The starting design is an antibody Fv set against a largely helical face of the ribonuclease VapC.

Target: MPSLDTNVLVRWLVADDATQADRVLALLAQAQRRGEPLWVPVTVVLELEWVLRSRYGYRRAQILMALDALLQTRELAWQHEAAVEEALWRCRRDEAPDFADCLHLALAAQAGQTPWWTFDRRAARADPARWLAAPSTDDA

Starting design: VH: QVQLVQSGAEVKKPGASVKVSCKAFGYTWTFYFIHWVRQAPGQGLEWVGWILRSTGKTNYAQKFQGRVTMTRDTSISTAYMELSRLRSDDTAVYYCARSLLLQQELDIWGQGTMVTVSS VL: DIQMTQSPSSVSASVGDRVTIACRASESIDNDLNWYQQRPGKAPQLLIYAASTLQSGVPSRFSGSGSGTDFTLTINSLQPEDFATYYCQQDYTYPQTFGGGTKLEIK

Backbone model:
Amino acid sequence: MPSLDTNVLVRWLVADDATQADRVLALLAQAQRRGEPLWVPVTVVLELEWVLRSRYGYRRAQILMALDALLQTRELAWQHEAAVEEALWRCRRDEAPDFADCLHLALAAQAGQTPWWTFDRRAARADPARWLAAPSTDDA
Amino acid sequence: QVQLVQSGAEVKKPGASVKVSCKAFGYTWTFYFIHWVRQAPGQGLEWVGWILRSTGKTNYAQKFQGRVTMTRDTSISTAYMELSRLRSDDTAVYYCARSLLLQQELDIWGQGTMVTVSS
Amino acid sequence: DIQMTQSPSSVSASVGDRVTIACRASESIDNDLNWYQQRPGKAPQLLIYAASTLQSGVPSRFSGSGSGTDFTLTINSLQPEDFATYYCQQDYTYPQTFGGGTKLEIK
């Protein structure tokens, strides 16, 4: 199963280079014909959100909609898909933290590696996130 | 090359429904919105809503909530807008128009479909 | 909802003239402002997006400027085919909203 770099997804979504966009479409058509999806690492998902926000200036709602559309694409397979889906769900809630924190929390929860410690008070509002307080004196 | 072709003119009575189609030709991108925009005779443009082709997700202007339904059939690259409980002030040309997922400008427009509501 | 106000509602001009059309948003829309041309009996066509970027195939006599709340479409050296109605539109937030239009008529 072949895998995709962030740049490939960017060219598909943004279409800012017509030649490269056509090459991406050809790759997707090939994946469809072969019945073999293109694999997306979870680190690429994280980088994609950052690139769309920081380099292209897209707003949170636009980026979340793009990620959701990609997740529904039959020609793609996802590392930790359930965690990515949970991250999107968490990120749509009012006063949610940024997508990166939602994804970190979802990955930790899916792996049973909790609590997820953070200094982000917004992220710490939802289980299993926890704000890192001063050390307790009771564990001695 | 990319072209949107709409269904023909419709004449309806008040209280009826109308369903307008919009077929995309020459377009291979899976991530685009079909927007619907209407124009009453001699008036300006009014956004009705969109449908995201790939997911079927919709977003309607508040004015049309409860009366408009947008659907699509990806196998024939066709989007539909159905408007129910028609009134005489729904008389307008209804356009479909495309935007990409992240680029919201309406760069390709259909030819328009005249919907006339008269008693 | 973001209200878009166009002025003037109509303008009479001669071939070769320079014409300026204004569009104002009720709140900041950054540069998320598009301009459309609609000839009589035809669908609108995109002229300018992102306030100042010409759509492919649009003549260089068209230009757009502005950001925030105040935007301008300028037509330098008006041609016979430019007599049409012009609409601005914000795509910053939903619902997307259009200006009331500016009808450009031959003098």

The structures and outcomes here are all model predictions, and experiments might disagree with them. H: and L: mark the binder's heavy and light chains, each numbered sequentially, while target residues have no prefix.

The heavy chain makes mostly hydrophobic contacts. H:F31 rests against W12, L13, A69 and L70, and H:L102 sits among L13, L52, Y58, Q62 and A66. H:F33, H:W50 and H:L101 gather around M65. From the light chain, L:D32 forms a salt bridge with R59.

## H:T28N/H:Q104L

Is H:T28N/H:Q104L predicted to make the binder stick better?

Result: Yes, predicted binding improves, and this mutant becomes the parent, the design on which further replacements are made and judged. In CDR-H1, threonine grazes L25, whereas asparagine has no steady partner. In CDR-H3, leucine brushes Q62 as glutamine does. Elsewhere, H:W29 gains contact with E75, and H:K57 is no longer near the like-charged R92. This comparison cannot tell us which replacement deserves the credit.

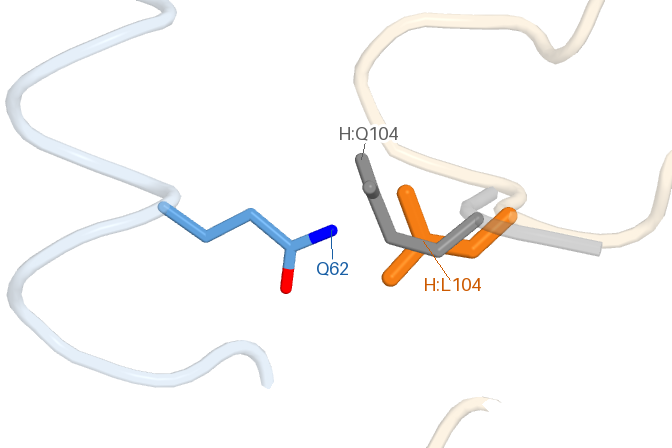
H:Q104L beside Q62, with the old side chain gray, the new one orange and the target residue blue. The close-ups each come from a single predicted structure, whose polar contacts are dashed; only those that persist from model to model count as bonds in the text.

## L:Q96F

Does L:Q96F improve or worsen predicted binding?

Result: Neither; it looks neutral in the model, so the parent stays. Neither side chain at this CDR-L3 position holds a contact with the target, so the added ring presumably has little to offer. H:K57 returns to the vicinity of R92 without an evident penalty.

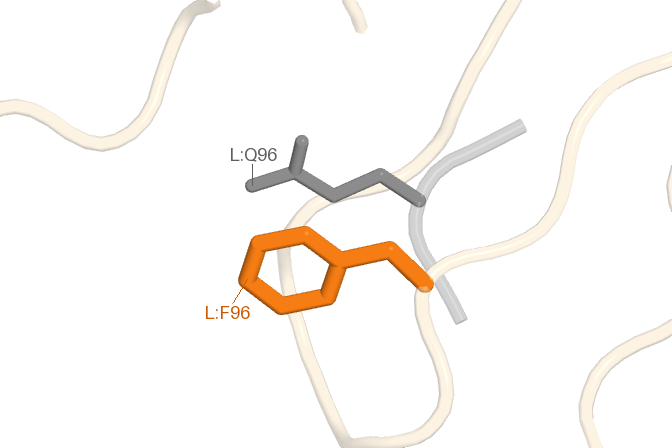
L:Q96F, with no target residue near enough to draw.

## H:W29N/H:L104P

Would H:W29N/H:L104P be preferred over the parent?

Result: No; neither is predicted to bind better, and we keep the parent. There, H:W29 in CDR-H1 lies against L28, A29, Q32 and E75, with hydrogen bonds to W12 and E75. Asparagine offers only a hydrogen bond to the W12 backbone, while H:P104 skims Q62 as leucine does. Unless the replacements offset each other, the tryptophan's broad contact seems worth little.

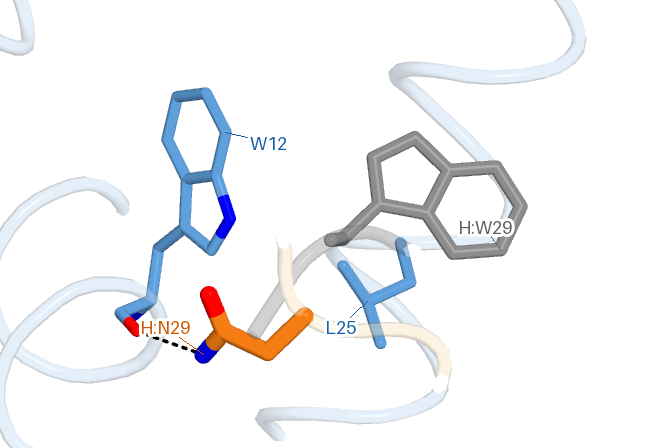
H:W29N near W12 and L25, with the old binder laid onto the new pose.

## L:Y92F

What does L:Y92F do to the interaction?

Result: Nothing notable; the modelled interaction holds, and the parent is unchanged. Both rings lean on R59 from CDR-L3. Phenylalanine is tyrosine without its hydroxyl, so that group appears dispensable here.

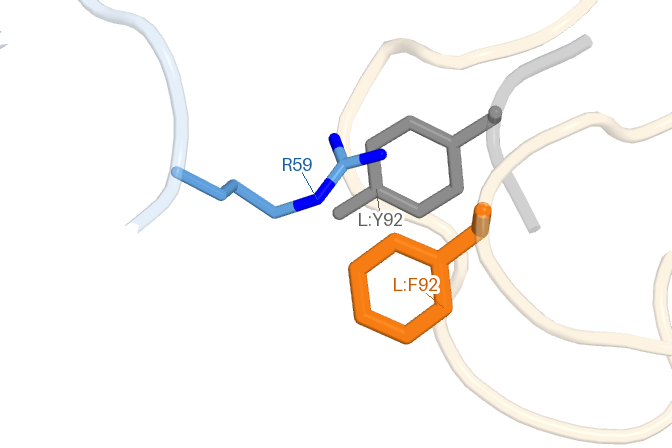
L:Y92F next to R59.

## H:L102T

Is H:L102T expected to enhance affinity, reduce it or leave it alone?

Result: Predicted affinity falls sharply, and the replacement is dropped. Leucine reaches from CDR-H3 into the mostly nonpolar pocket of L13, L52, Y58, Q62 and A66. With threonine, the binder cannot be placed reliably. A shorter, polar side chain probably leaves the pocket underfilled.

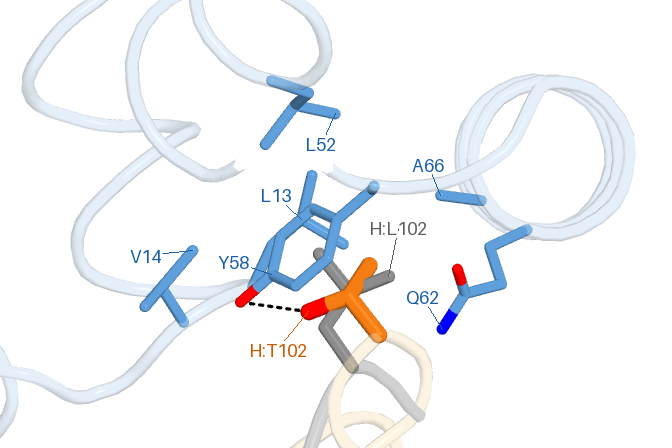
H:L102T among L13, V14, L52, Y58, Q62 and A66.

## H:R53I

True or false: H:R53I weakens predicted binding?

Result: False; predicted binding strengthens, and this mutant is the new parent. Neither residue at this CDR-H2 position steadily touches the target. Elsewhere, H:N28 meets L25, H:L101 meets M65 and H:Q103 meets Y58, while H:W29 lets go of W12, L28 and A29. The benefit may be indirect, through loop shape or the removal of a positive charge.

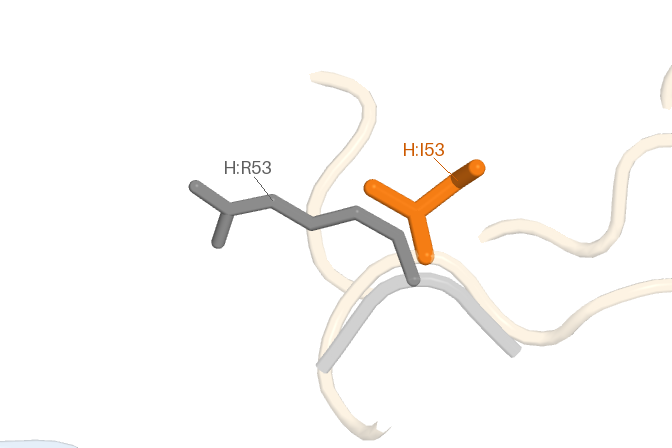
H:R53I, with no target residue within drawing range.

## H:L52M/H:L102I

Should we expect H:L52M/H:L102I to make the binder stick better?

Result: No, predicted binding is far worse, so the parent stands. In the parent, H:L52 of CDR-H2 touches M65, and H:L102 contacts L13, Y58, Q62 and A66. The mutant has no dependable pose. Isoleucine is as large as leucine but branches nearer the backbone, which may fit the pocket poorly, although the methionine could also be responsible.

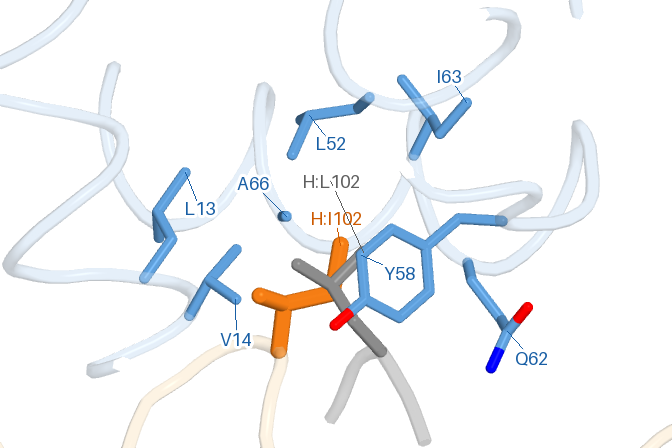
H:L102I with surrounding target residues, including L13, Y58, Q62 and A66.

## L:D91E

Is modelled binding better or worse with L:D91E?

Result: Much worse in the model, and aspartate stays. From CDR-L3, L:D91 holds R59 through a salt bridge and a backbone hydrogen bond. Glutamate keeps the charge but makes no lasting target contact, and H:F31 also loses L13. The likely lesson is that this pairing depends on geometry, which even one extra methylene can upset.

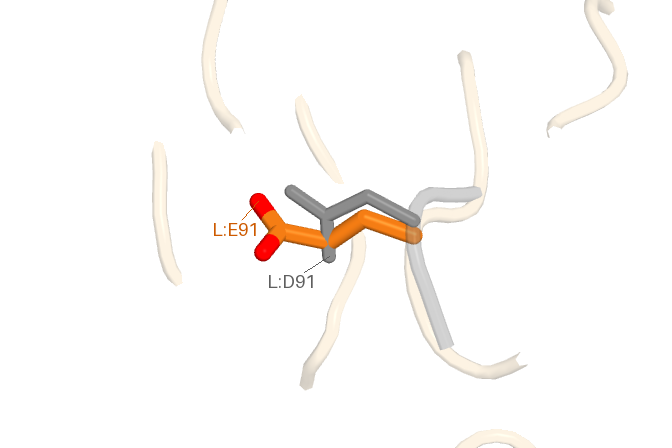
L:D91E, with the old binder laid onto the new pose and no target residue close enough to show.

## H:F31S

Would the model favor H:F31S over the parent?

Result: No, the parent is predicted to bind far better and is retained. Its CDR-H1 phenylalanine spans W12 and L13 on one helix and A69 and L70 on another. The serine mutant finds no convincing placement, plausibly because a small polar group cannot cover that hydrophobic patch.

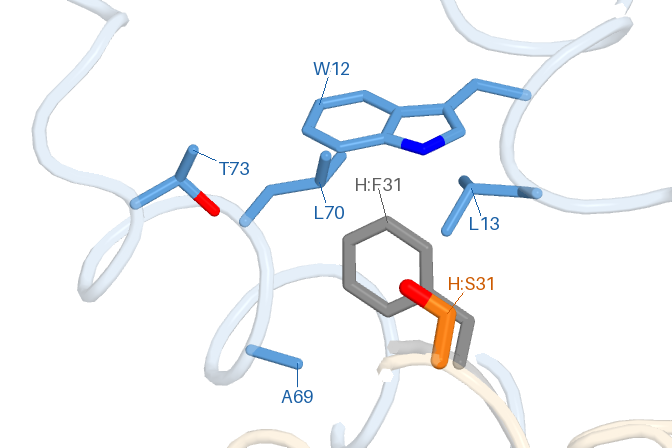
H:F31S near W12, L13, A69, L70 and T73, with the mutant laid onto the parent's pose.

## H:S54V/H:L102Y

What happens to the interaction with H:S54V/H:L102Y?

Result: The predicted interaction loosens greatly, and neither replacement is kept. In the parent, H:S54 of CDR-H2 only grazes A69, while H:L102 occupies its pocket. The mutant's pose is too uncertain to give contacts. Tyrosine may be too bulky, consistent with a pocket that suits leucine's shape, but we cannot separate its effect from the valine's.

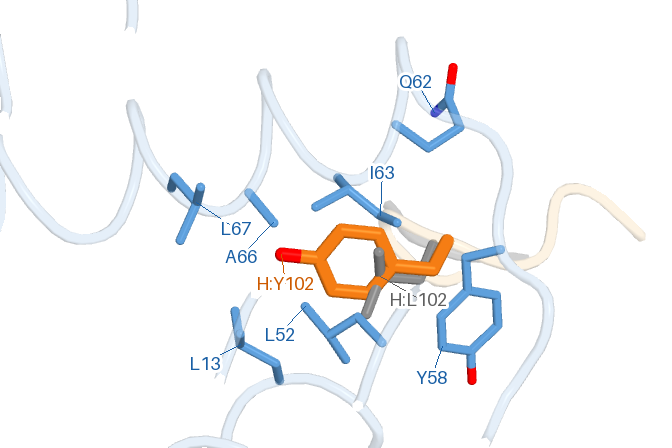
H:L102Y laid onto the parent's pose, among target residues including L13, Y58, Q62 and A66.

## H:F33R

How would you classify H:F33R by predicted affinity: enhancing, reducing or neutral?

Result: Strongly affinity-reducing in the model, so the parent remains. H:F33 in CDR-H1 presses against M65, a favorable pairing of an aromatic ring with methionine. With arginine, no trustworthy pose emerges. Burying a charge against that nonpolar side chain is probably costly.

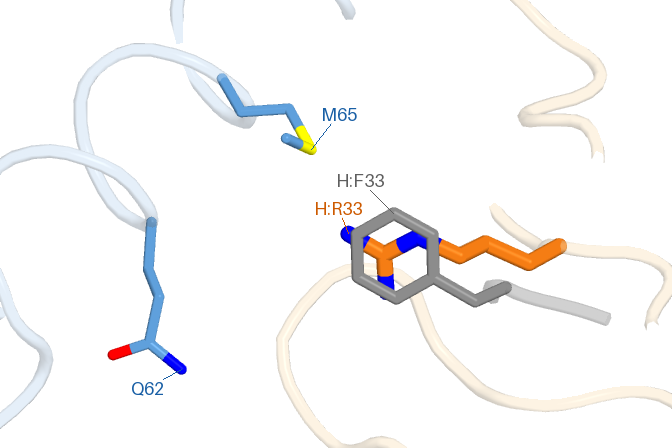
H:F33R beside Q62 and M65.

## L:Y92H

True or false: L:Y92H is expected to make a weaker binder?

Result: False; it is predicted to bind more strongly and becomes the parent. Tyrosine by now only brushes R59, and histidine does the same, so the local contact does not explain the gain. However, L:D32 now nestles against R59, and H:L102 picks up target residues L52 and I63. The smaller ring may let these other residues settle closer.

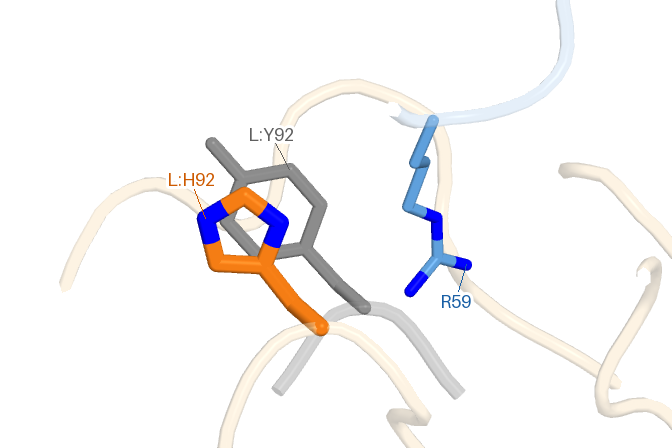
L:Y92H next to R59.

## H:T30I/L:D32R

Does H:T30I/L:D32R give the binder a better predicted grip?

Result: No, computed binding is much worse, and we stay with the parent. In CDR-H1, H:T30I trades a glancing contact with W12 for one with E75. In CDR-L1, L:D32R loses the salt bridge and packing with R59, and the arginine merely skims Y58 and Q62. The pose shifts, and H:F31 loses L13 and A69. Repulsion from R59 is a reasonable suspect, though the isoleucine may contribute.

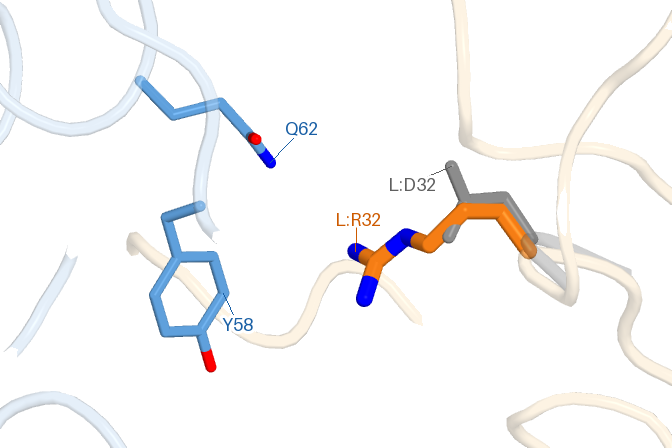
L:D32R near Y58 and Q62, with the old binder laid onto the new pose.

## H:N28T

Does H:N28T help or hurt predicted binding?

Result: It hurts predicted binding severely, so asparagine is kept. H:N28 lies against L25, which threonine hardly reaches. Farther away, H:L52 loses M65, H:L100 loses V14, and the backbone hydrogen bond to Q62 passes from H:L101 to H:L102. Restoring the starting residue alone shows that asparagine matters in this parent, perhaps by influencing how the heavy-chain loops sit.

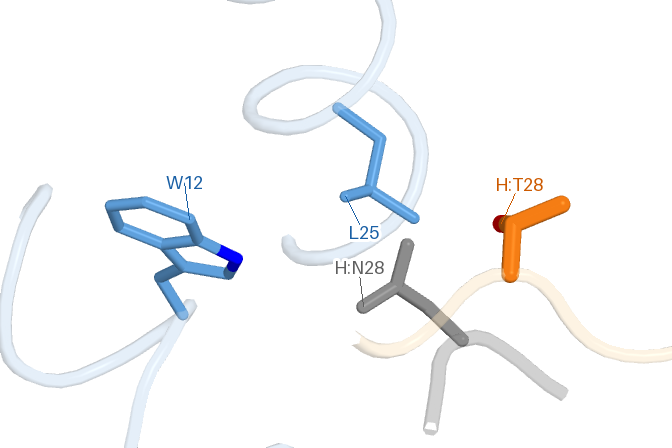
H:N28T near W12 and L25.

## L:D32P

Would L:D32P be preferred to the parent for engaging the target?

Result: No, the parent has far better predicted binding and carries on. Aspartate lies against R59 and pairs with its charge, whereas proline makes no stable target contact. Together with the L:D32R mutant, this suggests that the salt bridge matters, although proline may also distort the loop.

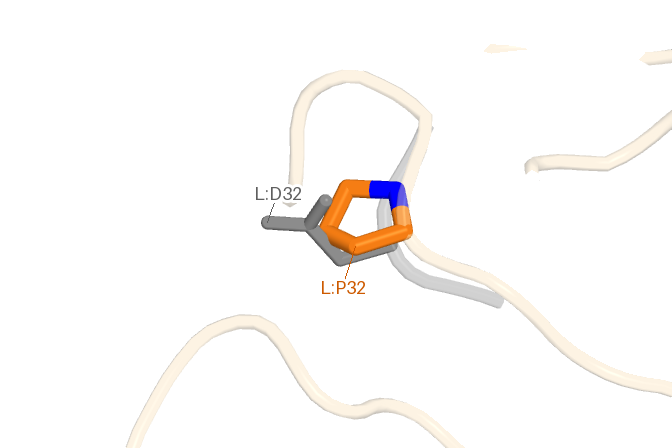
L:D32P, with the old binder laid onto the new pose and no target residue near enough to draw.

## H:Q103K

What effect does H:Q103K have on the interaction?

Result: Very little; the predicted interaction holds, and the parent keeps its glutamine. Both side chains lie along Y58 from CDR-H3. The contact probably relies on the methylene groups they share more than on their different tips.

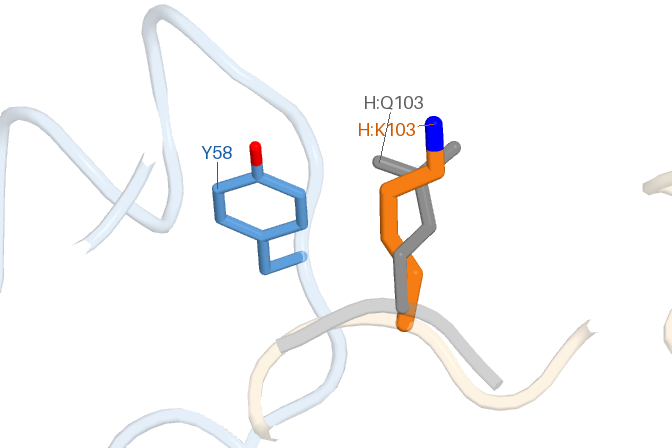
H:Q103K beside Y58.

## What this face of VapC wants

The best design of the series carries H:T28N/H:R53I/H:Q104L/L:Y92H. It is predicted to bind far better than the starting design, and its interface is modelled with confidence.

Final design: VH: QVQLVQSGAEVKKPGASVKVSCKAFGYNWTFYFIHWVRQAPGQGLEWVGWILISTGKTNYAQKFQGRVTMTRDTSISTAYMELSRLRSDDTAVYYCARSLLLQLELDIWGQGTMVTVSS VL: DIQMTQSPSSVSASVGDRVTIACRASESIDNDLNWYQQRPGKAPQLLIYAASTLQSGVPSRFSGSGSGTDFTLTINSLQPEDFATYYCQQDHTYPQTFGGGTKLEIK

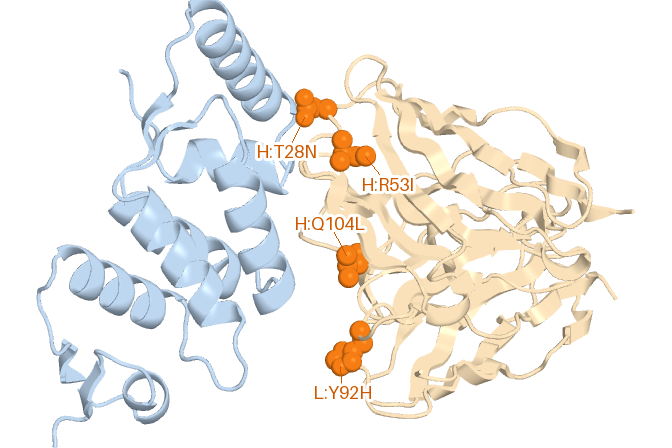
The whole final complex, with the target pale blue, the binder pale orange and side chains that differ from the start as orange spheres.

The predictions favor a well-fitted hydrophobic center: an aromatic H:F31 across W12, L13, A69 and L70, an aromatic H:F33 on M65, and H:L102 in the pocket around L13, Y58 and A66. Alongside it, they favor short acidic side chains, L:D32 and L:D91, both paired with R59.

Around that center, the model prefers H:N28, H:I53 and L:H92, apparently for largely indirect reasons. The contribution of H:L104 is never isolated. H:Q103 tolerates lysine, and H:W29N/H:L104P is tolerated as a pair.

The predictions argue against putting small polar or charged residues in the hydrophobic center, removing the acid at L:D32 or lengthening the one at L:D91. Reshaping H:L102 also looks risky, although isoleucine and tyrosine are seen there only alongside other replacements.